User: The target is a CBS domain-containing protein from unclassified Rhodospirillales, possibly just one domain of it: MAQSQQTIRSVMKSRTAPLATCGAGDTVQTAIELLDRHKVGALPVTDGDGRLVGIISQRDVIRGLAEKQAAVLANPVGSLMTRDVATCTPETEFEAVALLMDARHIRHLPVVEAGRVIDMVSLRDVVAHRMAEAEIEADVLREVARASGGVSAV

The starting binder is a nanobody: QVQLVESGGGLAQAGGSLRLSCAASGRTSSRIVTAWFRQPPGKEREFVAAGFRKTGKKYYADSVKGRFTISRDNAKNTVYLQMNSLKPEDTAVYYCAAFAIPIGAGSGWFRYWGQGTQVTVSS

A model of the two together, with the target as the first chain:
């Protein structure tokens, strides 16, 4: 009895624009501008080959500002970024990603394929998908109940 | 953007069998539930069967339970309705429906319909 599982590939939105990333040698000011321009909470930090070397988040920036004030803006992203980054692939099961993000309190999870960062999953994406799943299930079960002689279900 | 095409309908004798197919194209991997509905002549569309992708659970209307079986071939993006022990009462237009979350969370969910395939069962 094989279960059909949803993968990250199956639930992720097709991108209308390229994934926003930055390099470890970019300034924190540049990262802030990218975060704001793309309306995202975090950026994958990549090398010249598109390989993941870290992640820089709004929280990393806030921590840097709290410690070094405006001086941090000229610092390289590499000095502030998180280096120990959990990842997934397009073939990772959605349920596994949701559990990982919850268990580790992860808000953003890079998607890596063929050694390169191709997308990022946010906690907002996971929550929205779960809510839509629950709505579909409820709608269908109401149809089933009607077709199963609803009087006997009383 | 899911397109559903039903096939396999036609004429059958009472006691016979037919297998309906529902081929999906477009962004099909986000489908949560695939279901079959039917509209008998002069009547409202009614539920026949549903299969849940996540749990694999299958549900049937009482009128078809034990005679009809829903199944899936993921490699072909196709869902089947095997209809055995057909009765004249099974005469209807059969519709495939998909309940899907489009790729990109937060856009909500949609119900997509096929165009239908006629099944006619003679005595």
């Amino acid at each position: 009895m094989a279960q059909s599982q949803q993968t990250i590939r199956s639930v992720m939105k097709s991108r209308t624009a390229p994934l926003a990333t930055c390099g470890a040698g970019d300034t924190v000011q540049t990262a802030i501008e990218l975060l704001d321009r793309h309306k995202v909470g975090a950026l994958p930090v990549t090398d010249g080959d598109g390989r993941l070397v870290g992640i820089i988040s709004q929280r990393d920036v806030i921590r840097g500002l709290a410690e070094k004030q405006a001086a941090v803006l000229a610092n390289p992203v590499g000095s502030l970024m998180t280096r120990d980054v959990a990842t997934c692939t397009p073939e990772t099961e959605f349920e596994a990603v949701a559990l990982l993000m919850d268990a580790r309190h992860i808000r953003h999870l890079p998607v890596v394929e063929a050694g390169r960062v191709i997308d990022m999953v946010s906690l907002r994406d996971v929550v929205a998908h779960r809510m839509a799943e629950a709505e579909i299930e409820a709608d269908v079960l109401r149809e089933v109940a009607r077709a199963s002689g609803g009087v006997s279900a009383v | 953007q899911v397109q559903l095409v039903e096939s396999g309908g036609g004429l059958a004798q009472a006691g016979g069998s037919l297998r309906l197919s529902c081929a999906a194209s477009g962004r099909t991997s986000s489908r949560i539930v695939t279901a079959w509905f039917r509209q008998p002549p002069g009547k409202e569309r009614e539920f026949v069967a549903a299969g849940f992708r996540k749990t694999g659970k299958k549900y049937y209307a009482d009128s078809v339970k034990g005679r009809f079986t829903i199944s899936r071939d993921n490699a072909k993006n196709t869902v089947y309705l095997q209809m055995n022990s057909l009765k004249p009462e099974d005469t209807a237009v059969y519709y495939c429906a998909a309940f899907a979350i489009p790729i990109g969370a937060g856009s909500g969910w949609f119900r997509y319909w096929g165009q239908g395939t006629q099944v006619t069962v003679s005595s």

How does it sit?

Expert: Mostly along a helical stretch of the target, from H129 to S148. With each chain numbered sequentially, binder I32, V33, F52, F99, I101 and W109 gather around target I136 and V140, while framework F37, F47 and Y59 cover the region from target L141 to A147. Binder K54 and R111 form salt bridges. All structures and effects here come from computation, not experiment.

User: What does F52T do in CDR2?

Expert: The predicted effect is negative. The binder's phenylalanine rests on target E137 and V140. With the small, polar threonine, no reliable pose emerges, perhaps because that surface is left uncovered.

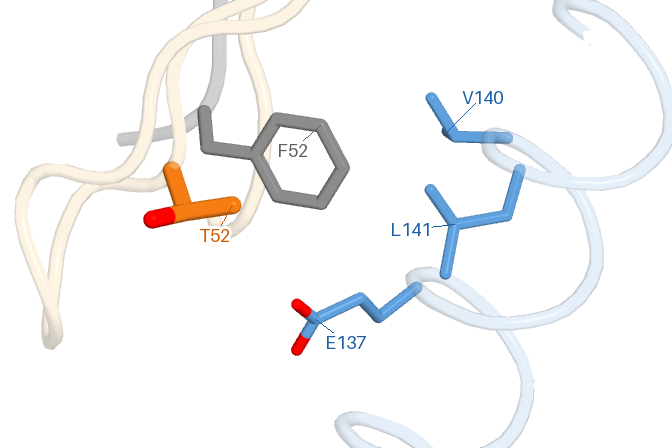
F52T beside target E137, V140 and L141, with the old side chain gray, the new one orange and target residues blue. Each close-up shows one of several predicted models, with close polar atoms joined by dashes; the text counts only contacts that most of the models share.

User: And F52I?

Expert: This too is computed to be unfavorable, again without a dependable pose. Isoleucine is nonpolar, so hydrophobicity alone seems insufficient to replace the ring. The starting design remains the baseline.

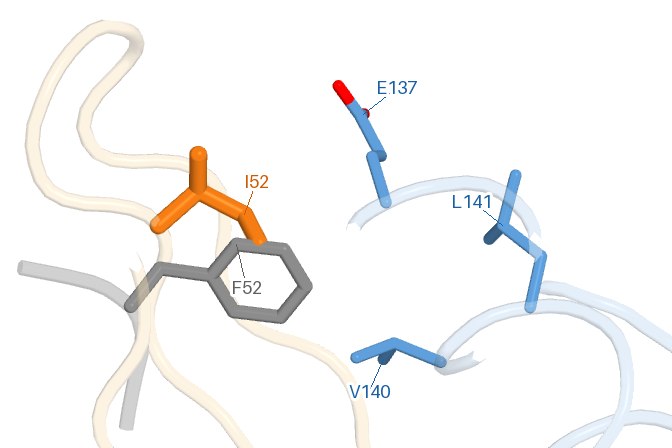
F52I with target E137, V140 and L141.

User: What about S29F in CDR1?

Expert: The predicted effect is neutral. Serine grazes target Q6 and S10, and phenylalanine only brushes S10, so the ring finds little to cover. It is not kept.

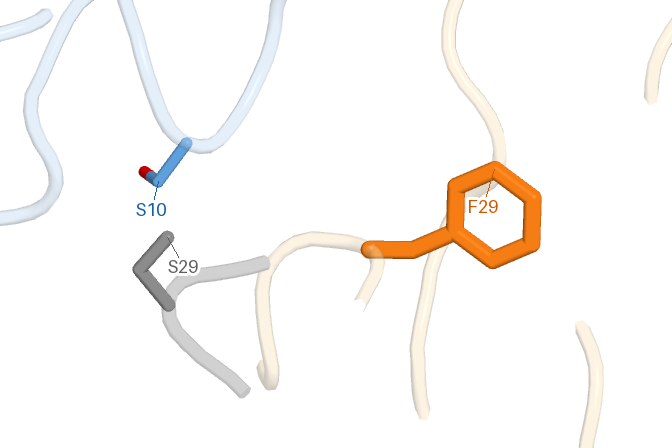
S29F near target S10, with the old binder overlaid on the new pose.

User: How does R53S in CDR2 fare?

Expert: It is computed to make little difference. Arginine skims target S4, Q5 and Q6, whereas serine settles against S4. Binder R27, I101 and I103 gain hydrogen bonds to the target, yet these bring no net benefit, and the baseline stands.

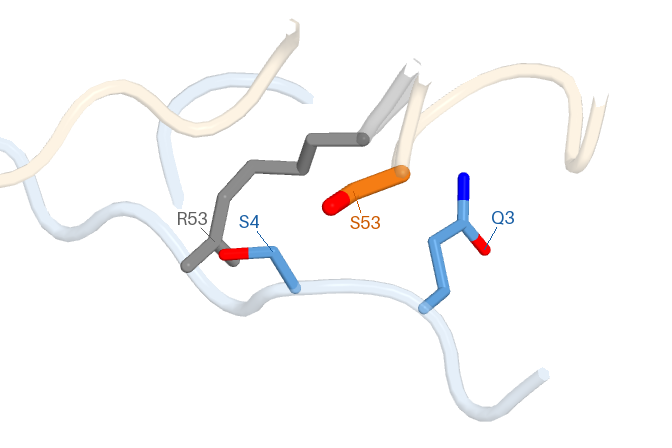
R53S near target Q3 and S4, with the old binder overlaid on the new pose.

User: And R111Y in CDR3?

Expert: The predicted effect is negative. Arginine forms a salt bridge with target D139, which uncharged tyrosine cannot do, and the candidate has no convincing pose. The charge pairing probably helps position the binder.

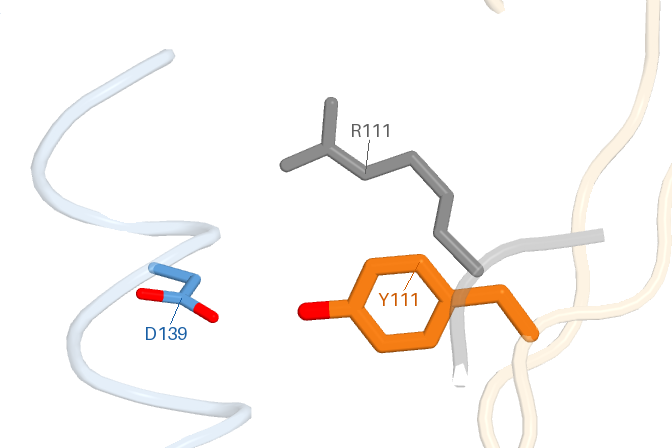
R111Y with target D139.

User: What happens with R31I in CDR1?

Expert: This substitution is computed to be favorable and joins the baseline. Arginine only grazes target Q6, isoleucine makes no lasting target contact, and binder K54 stops packing against target E95. The contacts do not explain the gain.

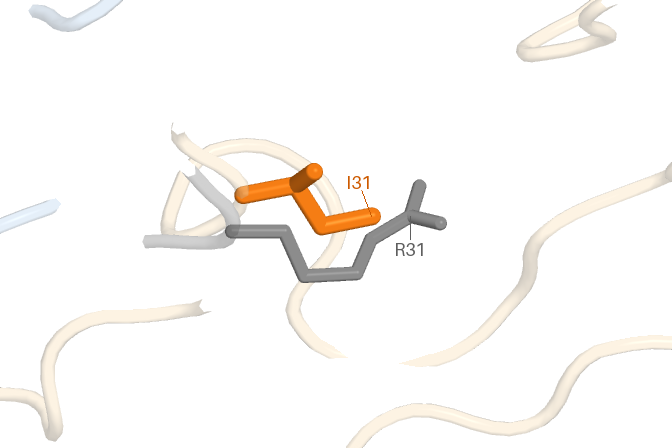
R31I, with no target residue close enough to draw.

User: How about S30I next door?

Expert: Against the new baseline, the predicted effect is negative. Serine barely reaches target Q6, while isoleucine lies against V11, and binder R27 and S29 gain hydrogen bonds to the target backbone. However, binder F99 loses target V140 and binder W109 loses its packing on target D139. Those losses on the helix may outweigh the gains.

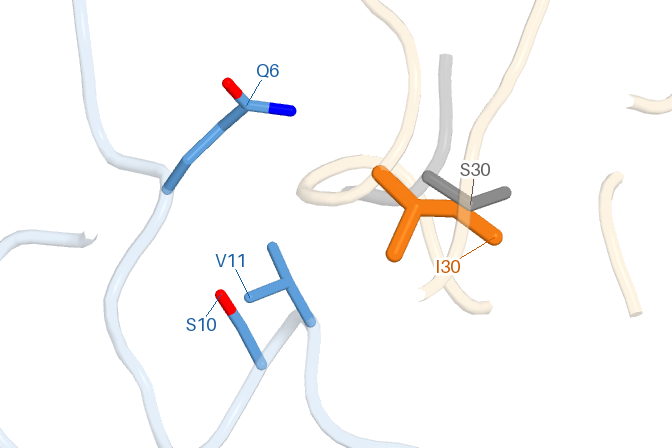
S30I with target Q6, S10 and V11.

User: What does K54P do in CDR2?

Expert: It is computed to be strongly unfavorable. In the baseline, lysine touches target S4 and forms salt bridges with E95 and E133, despite the like-charged R130 nearby. With proline, no trustworthy pose is found. Proline both removes the charge and constrains the backbone, and either could be responsible.

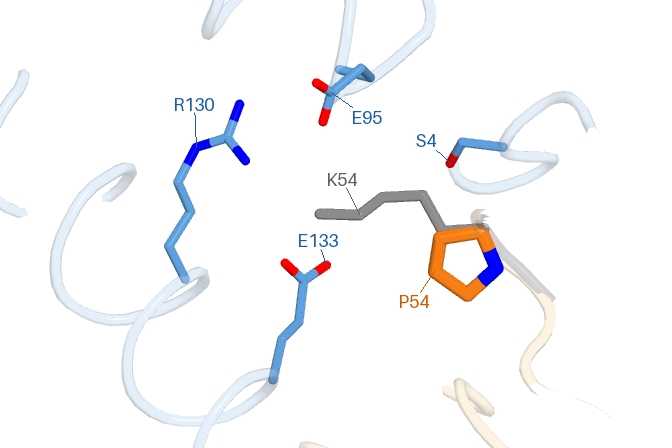
K54P laid onto the earlier design's pose, with target S4, E95, R130 and E133.

User: And S107I in CDR3?

Expert: The predicted effect is negligible. Neither side chain holds a steady contact with the target. Binder I103 picks up target M12, but the baseline stays as it is.

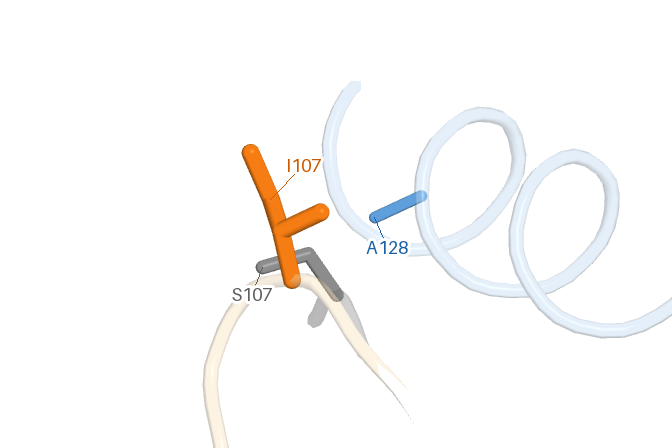
S107I near target A128.

User: What about F52W?

Expert: This candidate is computed to be on a par with the baseline, so phenylalanine stays. Tryptophan covers the same target residues, E137 and V140. Taken with threonine and isoleucine, this suggests that the position needs a broad aromatic face.

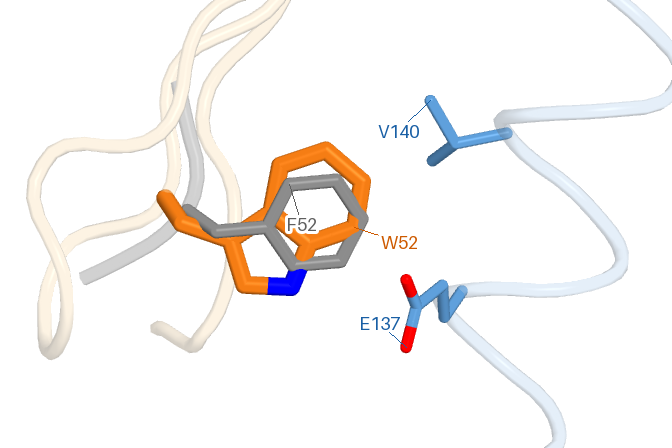
F52W with target E137 and V140.

User: How does I103Y in CDR3 fare?

Expert: The predicted effect is positive, and the baseline now carries R31I+I103Y. Isoleucine packs against target V11 and K13, whereas tyrosine merely brushes K13. The gains lie elsewhere: binder A105 makes a backbone-to-backbone hydrogen bond with target V11 and leans on D125, and binder F52 reaches target L141. The benefit may therefore come from how the loop settles.

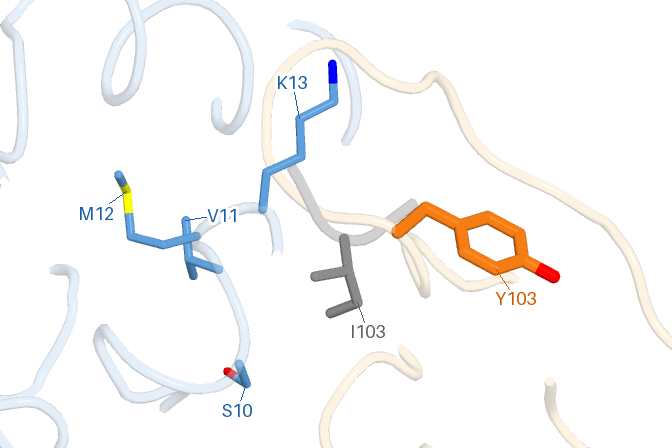
I103Y with target S10, V11, M12 and K13.

User: And W109E in the same loop?

Expert: The predicted effect is strongly negative. Tryptophan lies across target E135, I136 and D139 and hydrogen-bonds to E135. With glutamate the binder adopts a different pose, placing the new side chain against the like-charged target E143. Losing the ring and bringing negative charge to an acidic surface probably both cost something.

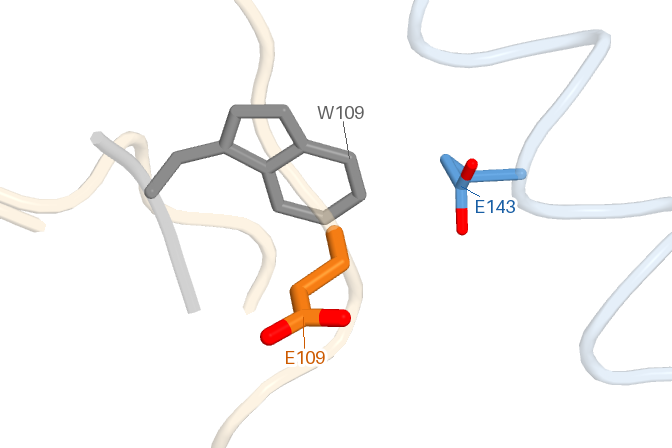
W109E near target E143, with the old binder overlaid on the new pose.

User: What does F99T do in CDR3?

Expert: It is computed to be highly unfavorable. Phenylalanine spans target I136 and V140, but threonine reaches only I136, and the pose shifts. Binder W109 gains target E143 while binder F37 loses it, and backbone hydrogen bonds from binder S29 to target Q6 and binder D62 to target A147 disappear. The ring seems to keep the whole interface aligned.

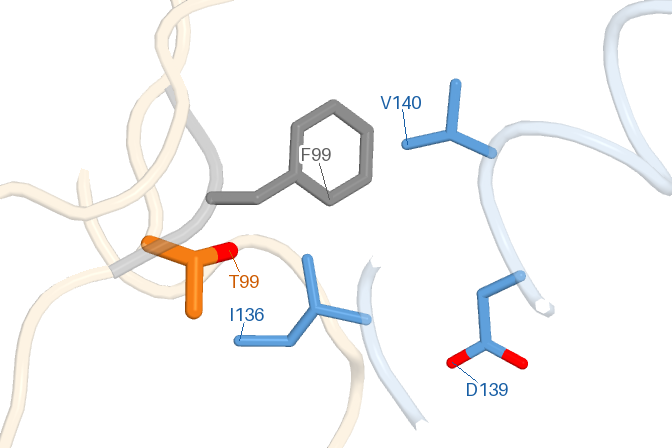
F99T with target I136, D139 and V140.

User: What about the conservative I101V?

Expert: Its predicted effect is negative. In CDR3, isoleucine touches target H129, A132, E133 and I136, while valine, a carbon shorter, keeps only H129 and A132. Binder A105 also loses target V11 and D125, and binder W109 loses its hydrogen bond to target E135. The extra reach apparently supports the surrounding loop.

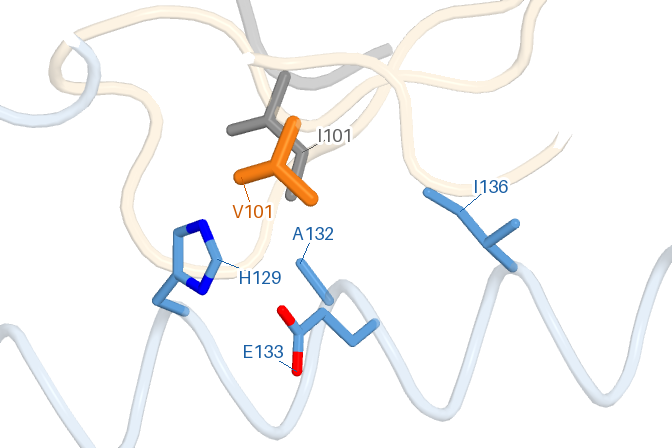
I101V with target H129, A132, E133 and I136.

User: And G104Y in CDR3?

Expert: This is computed to be unfavorable. Glycine only skims target V11, M12 and K13. Tyrosine packs against V11, M12, F94, V121 and D125, hydrogen-bonds to D119 and forms a backbone bond with V11, while binder Y103 settles on target K13. In exchange, binder A105 loses target V11 and D125, and binder F52 loses target L141. The newcomer partly takes over existing contacts.

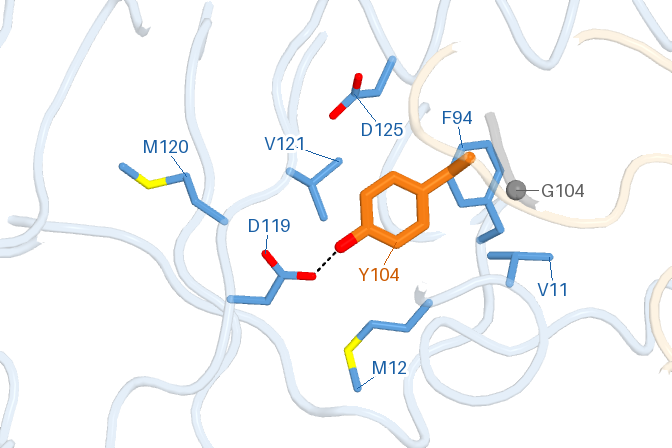
G104Y with target V11, M12, F94, D119, M120, V121 and D125.

User: What about G104M?

Expert: The predicted effect is neutral, so glycine stays. Methionine makes the same backbone bond with target V11 and packs against V11, M12, F94, D125 and H129. Binder R27 and Y103 gain contacts too. Binder A105 and F52 suffer the same losses as with tyrosine, so those losses cannot explain the difference between the candidates. Possibly a flexible chain fits more easily than a rigid ring.

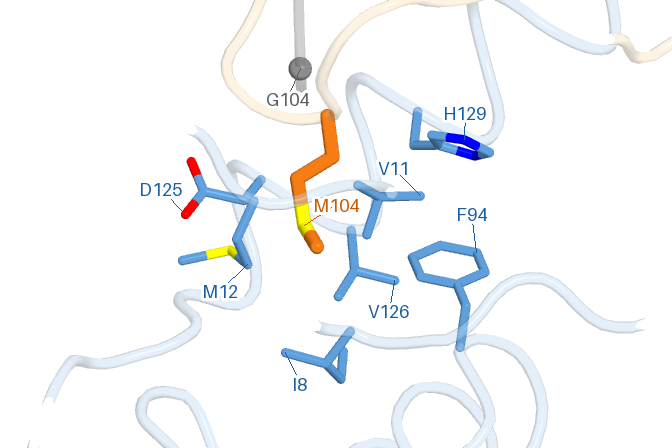
G104M with target I8, V11, M12, F94, D125, V126 and H129.

User: Which design comes out best overall?

Expert: The one carrying R31I+I103Y. Its computed advantage over the start is large, although confidence in the modelled interface is only moderate. Its sequence is: QVQLVESGGGLAQAGGSLRLSCAASGRTSSIIVTAWFRQPPGKEREFVAAGFRKTGKKYYADSVKGRFTISRDNAKNTVYLQMNSLKPEDTAVYYCAAFAIPYGAGSGWFRYWGQGTQVTVSS

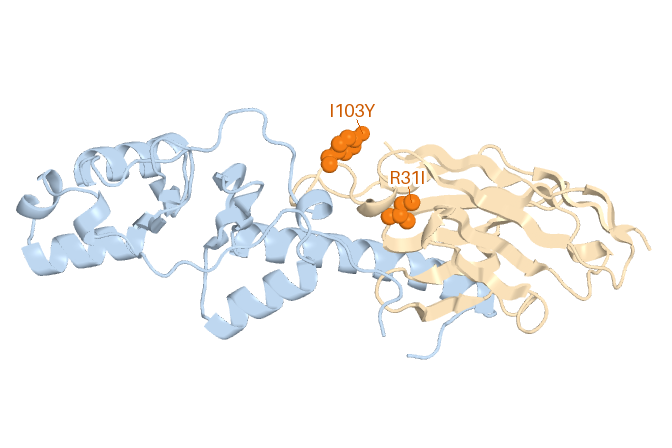
The whole final complex, with the target pale blue, the binder pale orange and side chains that differ from the start as orange spheres.

User: What does this target want from a binder?

Expert: The predictions favor nonpolar cover for the helix around target I136 and V140, with complementary charges alongside. On the binder, that means a large aromatic at 52, phenylalanine at 99, isoleucine's reach at 101 and tryptophan at 109. They also favor keeping K54 beside target E95 and E133, and R111 beside target D139. Binder I31 and Y103 are preferred although they hardly touch the target, so their help is probably indirect.

The predictions argue against shrinking the side chains on the helix, removing those salt bridges or placing an acid at binder position 109. Extra bulk at binder 29, 30, 104 or 107 brings no computed gain, and new contacts near target V11 can come at the expense of existing ones.